# Nanobody substitutions against a DUF4258 domain-containing protein

The target is a DUF4258 domain-containing protein from a Chloroflexota bacterium.

Target sequence: MELDYSDHALFRMRRRLISAESVEAVVDAPGLRVPDRNDPTIERFFGRYSLDDDRVLRVAVNTTASPWRIVTVFFDHRMRGRL

Starting nanobody, numbered sequentially along the chain: EVQLVESGGGLVQPGGSLRLSCAASGRTFDDYVMAWFRQAPGQEREFVAGIISVLDITLYADSVRGRFTNSRDNSKNTLYLQMNSLRAEDTAVYYCAALRLGGGRSVLVPGSYNYWGQGTLVTVSS

Here is the predicted structure of the unmutated complex.
Amino acid sequence: MELDYSDHALFRMRRRLISAESVEAVVDAPGLRVPDRNDPTIERFFGRYSLDDDRVLRVAVNTTASPWRIVTVFFDHRMRGRL
Amino acid sequence: EVQLVESGGGLVQPGGSLRLSCAASGRTFDDYVMAWFRQAPGQEREFVAGIISVLDITLYADSVRGRFTNSRDNSKNTLYLQMNSLRAEDTAVYYCAALRLGGGRSVLVPGSYNYWGQGTLVTVSS
């Protein structure tokens, strides 16, 4: 899957040591997809960071862009262990 | 297992209000996305409103935003849909539904939901 990354998303990924592989895995097979409340072009993808890690990535994706654009990424502590 | 029972439907004139209730039994709401869907005759079931308690998120379809309010009462394990400024196009059977977290699903898609109520009819007509 080809994804476009915003500069903001790349900055967060570097600071939090989040790999592009993990982001792609969450976008490809999320545990939950939730539309953004304020921006209809954005959908939030939630998924486990890895099989051995119960932390959950929250990935904001512009699904109206081609390719889809990763807007931001971070760990959502409230979802830990729930997916 | 979760059992869901809707109530509060009825006949109302355009511009009127109704409050739907969904009584839930079984597990707590914290493990689920709780949502309202509706189905008009000859149409597919469509998302109306949802609550994701763990994320403190409430979602609305564009067609109902500003007119409907989705809420819950944890002490009664009950989900409410307050419907104001009703229009003829709001006529439908309204369903309460629950989606278990971790199912790999979109909250907007009916097929994602594990448990459904029997539905309550809302008719908006002069």

All structures and binding changes here are computed predictions, not experimental observations.

## The CDR2 loop

The binder's Leu59 rests against target Val34 and Pro35. Where does a mutant with proline in place of Leu59 land relative to the parent, meaning the best design so far?

Prediction: Below it. No reliable bound structure emerges, so contacts cannot explain the loss. Proline restricts the backbone and lacks an amide hydrogen, which may distort this edge of CDR2.

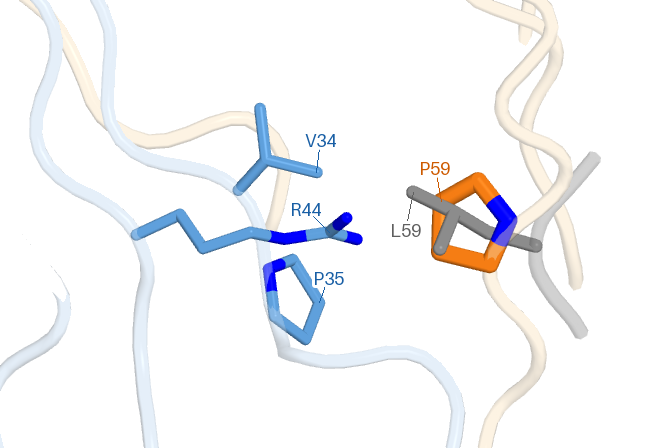
Proline in place of binder Leu59, with the old side chain gray, the new one orange and target Val34, Pro35 and Arg44 blue. Only one of the repeated predictions is pictured each time, with dashes for its possible hydrogen bonds; the text counts only contacts that most of the models share.

The binder's Ile57 only grazes target Arg44. If the parent acquires aspartate in place of Ile57, which way would binding move?

Prediction: Sharply upward. Asp57 forms salt bridges with target Arg37 and Arg44, so a negative charge appears to suit this basic patch much better than a hydrocarbon. This mutant becomes the parent.

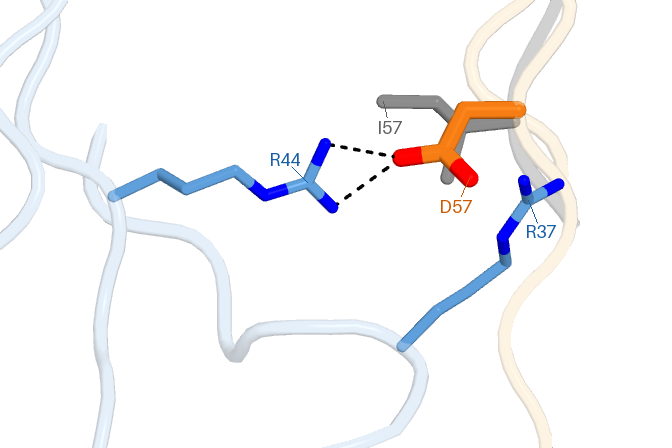
Aspartate in place of binder Ile57, beside target Arg37 and Arg44.

The binder's Leu59 now touches target Val34 and Arg37. Does valine in place of Leu59 hold the target more firmly?

Prediction: No, about as firmly. Val59 keeps the Arg37 contact but no longer reaches Val34, suggesting that contact is dispensable here. The parent keeps leucine.

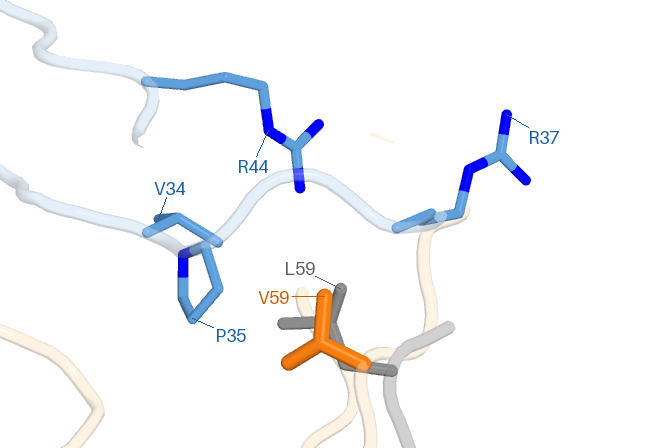
Valine in place of binder Leu59, with target Val34, Pro35, Arg37 and Arg44.

The binder's Asp57 pairs with target Arg37 and Arg44. How does valine in place of Asp57 compare with the parent?

Prediction: It falls far below. Val57 merely brushes the two arginines, and both salt bridges disappear. As with isoleucine, a nonpolar side chain seems to offer these charges little, and aspartate stays.

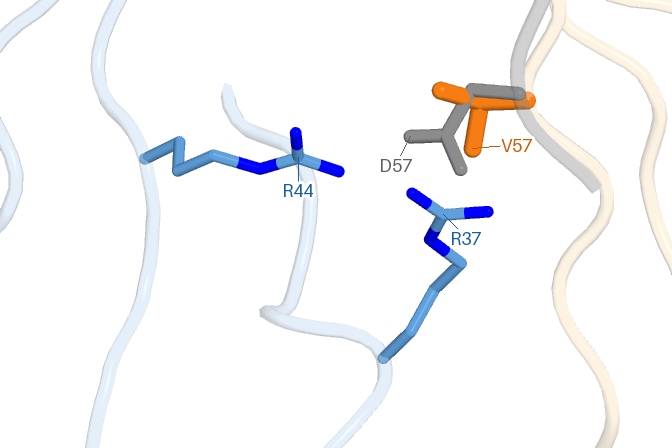
Valine in place of binder Asp57, beside target Arg37 and Arg44.

The binder's Val54 nestles against target Arg78, Met79 and Arg82. What would happen to binding with tyrosine in place of Val54?

Prediction: It would drop steeply, and valine is retained. The complex has no trustworthy modelled arrangement, so the cause is uncertain, but the aromatic ring may be too large to fit against this helical stretch of the target.

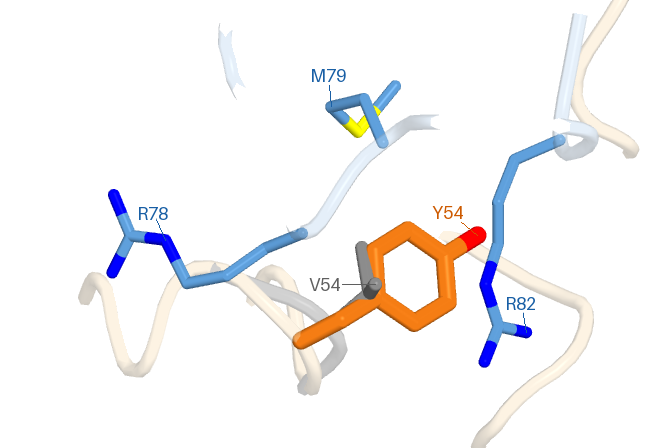
Tyrosine in place of binder Val54, with target Arg78, Met79 and Arg82.

## The CDR3 loop

The binder's Leu108 lies against target Pro35. Is the target bound more firmly with glutamine in place of Leu108?

Prediction: No, less firmly. Gln108 still touches Pro35, so a lost contact is not the explanation. A polar amide may be a poorer partner for the nonpolar proline ring. Leucine stays.

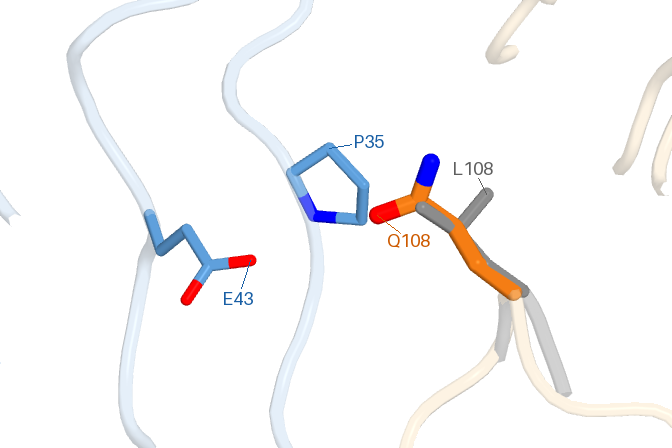
Glutamine in place of binder Leu108, with target Pro35 and Glu43.

The binder's Arg105 makes a backbone-to-backbone hydrogen bond with target Arg33. Where does glycine in place of Arg105 land against the parent?

Prediction: Above it, making this the new parent. The backbone bond survives. Binder Val33 gains contact with target Leu32 and binder Leu55 with target Arg78, while binder Val54 loses target Met79. Glycine's flexibility may let the loop settle more comfortably against the target.

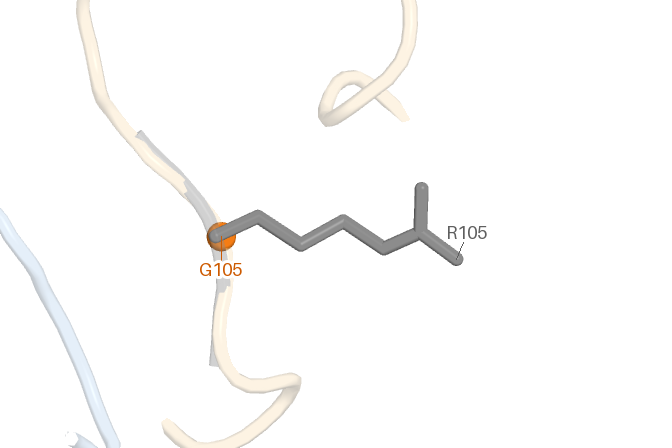
Glycine in place of binder Arg105, with no target residue near enough to be drawn.

The binder's Leu99 makes only glancing contact with target Leu32. Given arginine in place of Leu99, which direction would binding take?

Prediction: Upward. Arg99 hydrogen-bonds to the backbone of target Gly31, and binder Gly105 adds a backbone bond to target Pro30. The two contacts just gained by binder Val33 and Leu55 go, as does the bond from binder Asp30 to the backbone of target Arg82. The long hydrogen-bond donor probably compensates by anchoring CDR3, and it is carried forward.

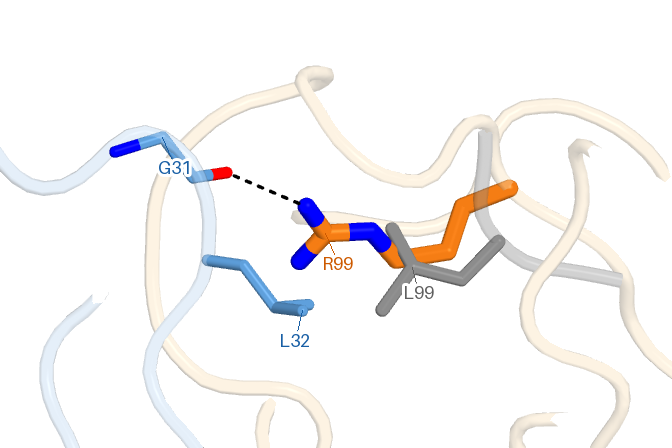
Arginine in place of binder Leu99, beside target Gly31 and Leu32.

## CDR2 and CDR3 around the target's strand

In this parent, binder Asp57 has a salt bridge with target Arg44. Does glutamate in place of Asp57 tighten the hold?

Prediction: No, the hold is much the same. Glu57 keeps the bridge and leans on target Arg37. Binder Val54 and Leu101 gain contact with target Met79, and Val54 loses target Arg78. Charge seems to matter more than length at 57, and the parent keeps aspartate.

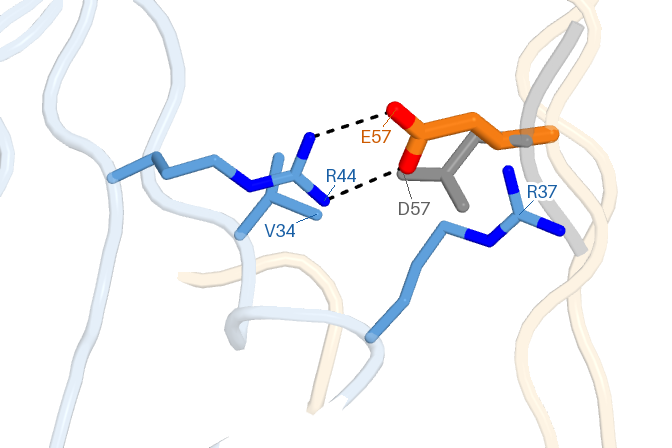
Glutamate in place of binder Asp57, with target Val34, Arg37 and Arg44.

The binder's Val107 bonds backbone to backbone with target Arg33 and sits against target Val34. Where does tyrosine in place of Val107 stand relative to the parent?

Prediction: Far below it, so valine stays. Tyr107 touches target Val34 and Pro35, and binder Asp57 gains contact with target Arg37, but the backbone bond at 107 is gone. So are the bonds from binder Arg99 to target Gly31 and from binder Gly105 to target Pro30 and Arg33. The bulky ring probably pries CDR3 off the strand.

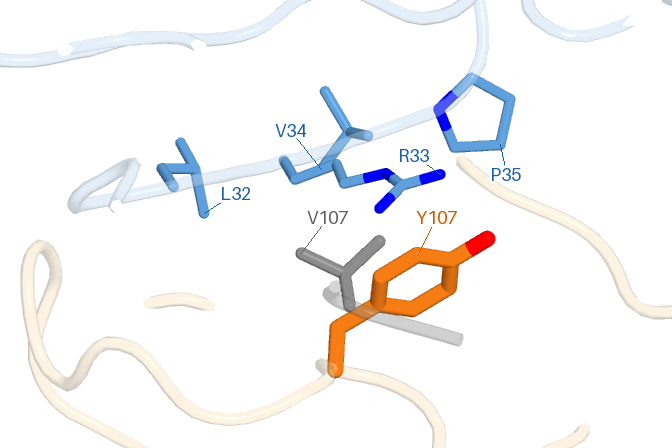
Tyrosine in place of binder Val107, with target Leu32, Arg33, Val34 and Pro35.

The binder's Leu59 currently contacts target Val34. Supposing isoleucine in place of Leu59, which way would binding go?

Prediction: Probably nowhere. Ile59 touches both Val34 and Pro35 on the target without an evident benefit, as might be expected of a similarly sized hydrocarbon. The parent is unchanged.

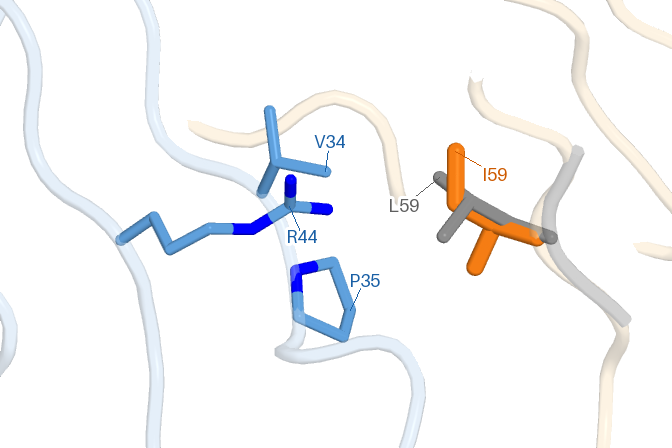
Isoleucine in place of binder Leu59, with target Val34, Pro35 and Arg44.

The binder's Gly105 shares backbone hydrogen bonds with target Pro30 and Arg33. Does glutamine in place of Gly105 grip the target more firmly?

Prediction: No, much less firmly, and glycine stays. Gln105 loses both bonds and only skims Arg33. Binder Arg99 lets go of target Gly31, which gains a backbone bond with binder Gly103. Arginine at 105 kept the Arg33 bond in an earlier parent, so it may be the loop shape adopted with Arg99 that particularly needs glycine.

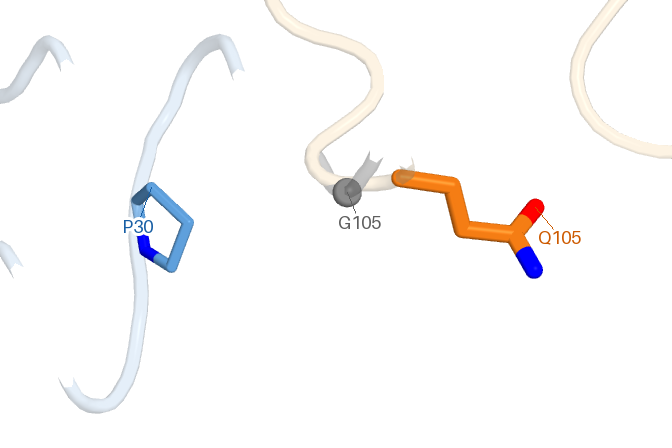
Glutamine in place of binder Gly105, near target Pro30.

How does serine in place of Gly105, the binder residue bonded to target Pro30 and Arg33, fare against the parent?

Prediction: Far worse, and it is not kept. As with glutamine, both backbone bonds go, and binder Gly103 bonds to target Gly31 while binder Arg99 releases it. That so small a side chain does this suggests the loop needs backbone angles or a close approach available only to glycine.

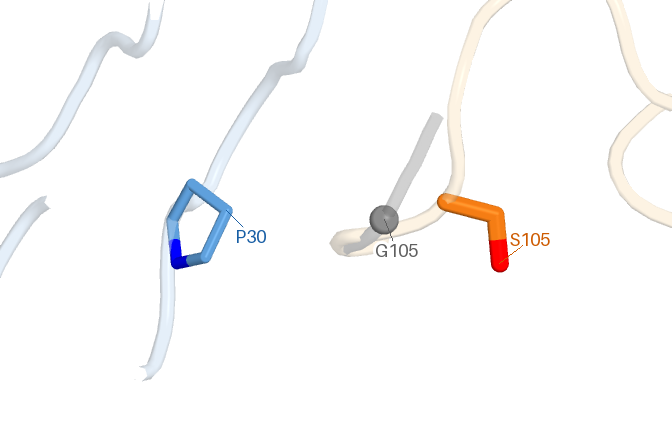
Serine in place of binder Gly105, near target Pro30.

The binder's Val107 holds the backbone of target Arg33 and touches target Val34. Would binding rise or fall with isoleucine in place of Val107?

Prediction: Most likely neither. Ile107 preserves both interactions and also reaches target Pro35. Branched like valine and only one carbon larger, it apparently fits without disturbing the backbone pairing. The parent keeps valine.

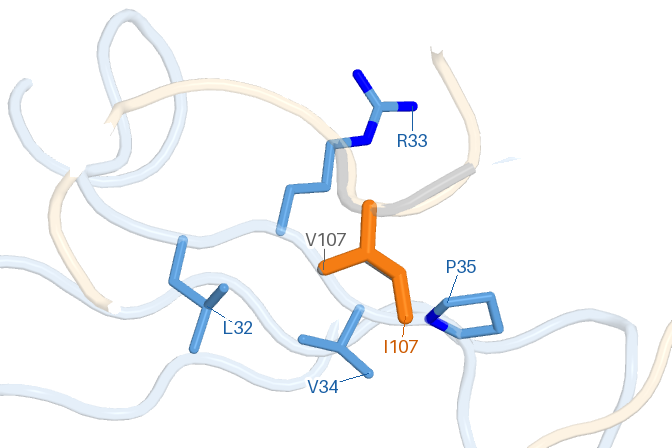
Isoleucine in place of binder Val107, with target Leu32, Arg33, Val34 and Pro35.

The binder's Leu59 still rests on target Val34. With Arg99 and Gly105 now in the parent, does valine in place of Leu59 bind more firmly?

Prediction: No, just about as firmly. Val59 trades target Val34 for Pro35, and binder Leu101 picks up target Met79. The branched hydrocarbons seem interchangeable here, and leucine remains.

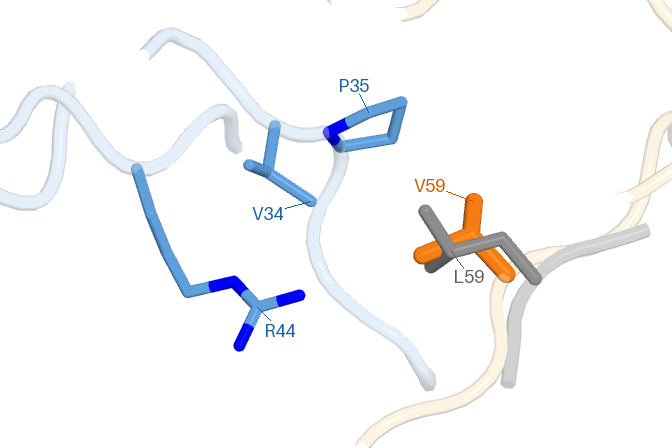
Valine in place of binder Leu59, with target Val34, Pro35 and Arg44.

## CDR1 and the tip of CDR3

The binder's Asp31 forms a salt bridge with target Arg82. Where does asparagine in place of Asp31 land relative to the parent?

Prediction: On par. Asn31 hydrogen-bonds to the same arginine, so a neutral polar partner appears sufficient. The parent keeps aspartate.

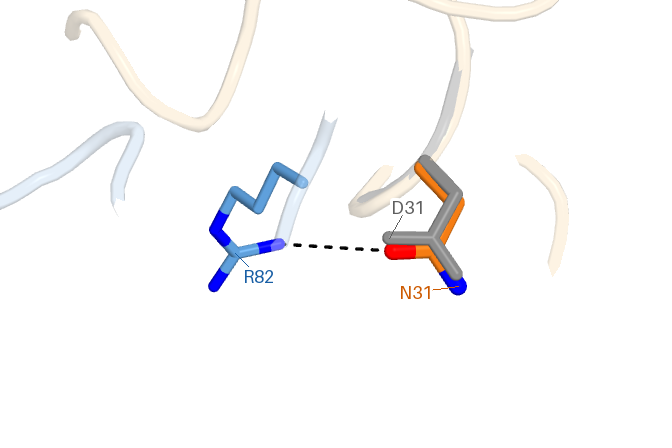
Asparagine in place of binder Asp31, beside target Arg82.

The binder's Gly104 has a backbone-to-backbone hydrogen bond with target Gly31. Which way would binding shift with alanine in place of Gly104?

Prediction: Steeply downward, so glycine is retained. Ala104 makes no lasting contact with the target. Binder Arg99 and Gly105 also lose their hydrogen bonds to it, although binder Asp57 gains contact with target Arg37. Even a methyl group seems to upset this turn.

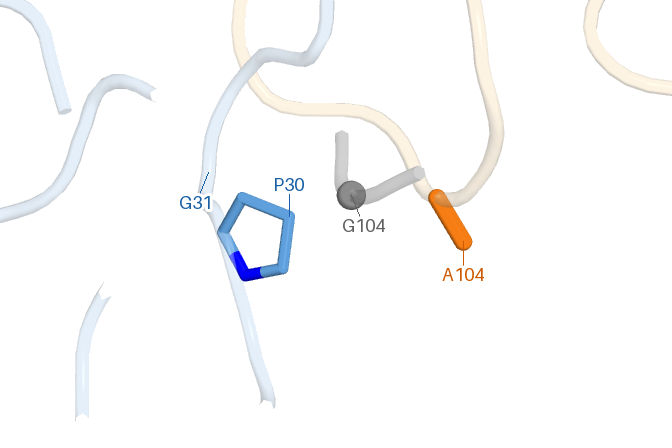
Alanine in place of binder Gly104, near target Pro30 and Gly31.

## The whole interface

The best design has aspartate in place of Ile57, arginine in place of Leu99 and glycine in place of Arg105. It is predicted to bind far better than the starting nanobody, with a confidently modelled interface.

Final sequence: EVQLVESGGGLVQPGGSLRLSCAASGRTFDDYVMAWFRQAPGQEREFVAGIISVLDDTLYADSVRGRFTNSRDNSKNTLYLQMNSLRAEDTAVYYCAARRLGGGGSVLVPGSYNYWGQGTLVTVSS

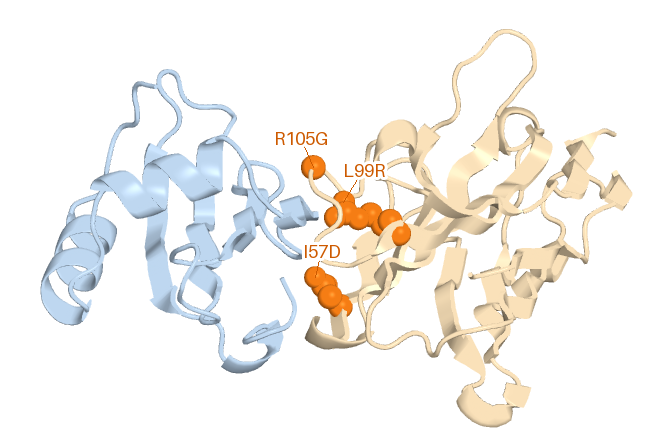
The final complex, with the target pale blue, the binder pale orange and side chains that differ from the start as orange spheres.

The predictions favor a CDR3 that lies close along the target's backbone from Pro30 to Arg33. That calls for glycines at binder positions 104 and 105, arginine at 99 to reach target Gly31, and valine or isoleucine at 107 against target Val34. They also favor an acid at binder position 57, aspartate or glutamate, facing target Arg44.

Around these anchors, the predictions favor modest nonpolar side chains on the binder: leucine at 108 on target Pro35, leucine, isoleucine or valine at 59, and valine at 54 by target Arg78 and Arg82. Aspartate or asparagine serves at binder position 31. The binder's Ile52, Leu55, Leu101 and Ser106 also touch the target but were never varied.

The choices predicted to weaken binding are tyrosine at 54 or 107, proline at 59, a nonpolar residue at 57, glutamine at 108, and even small side chains at 104 or 105.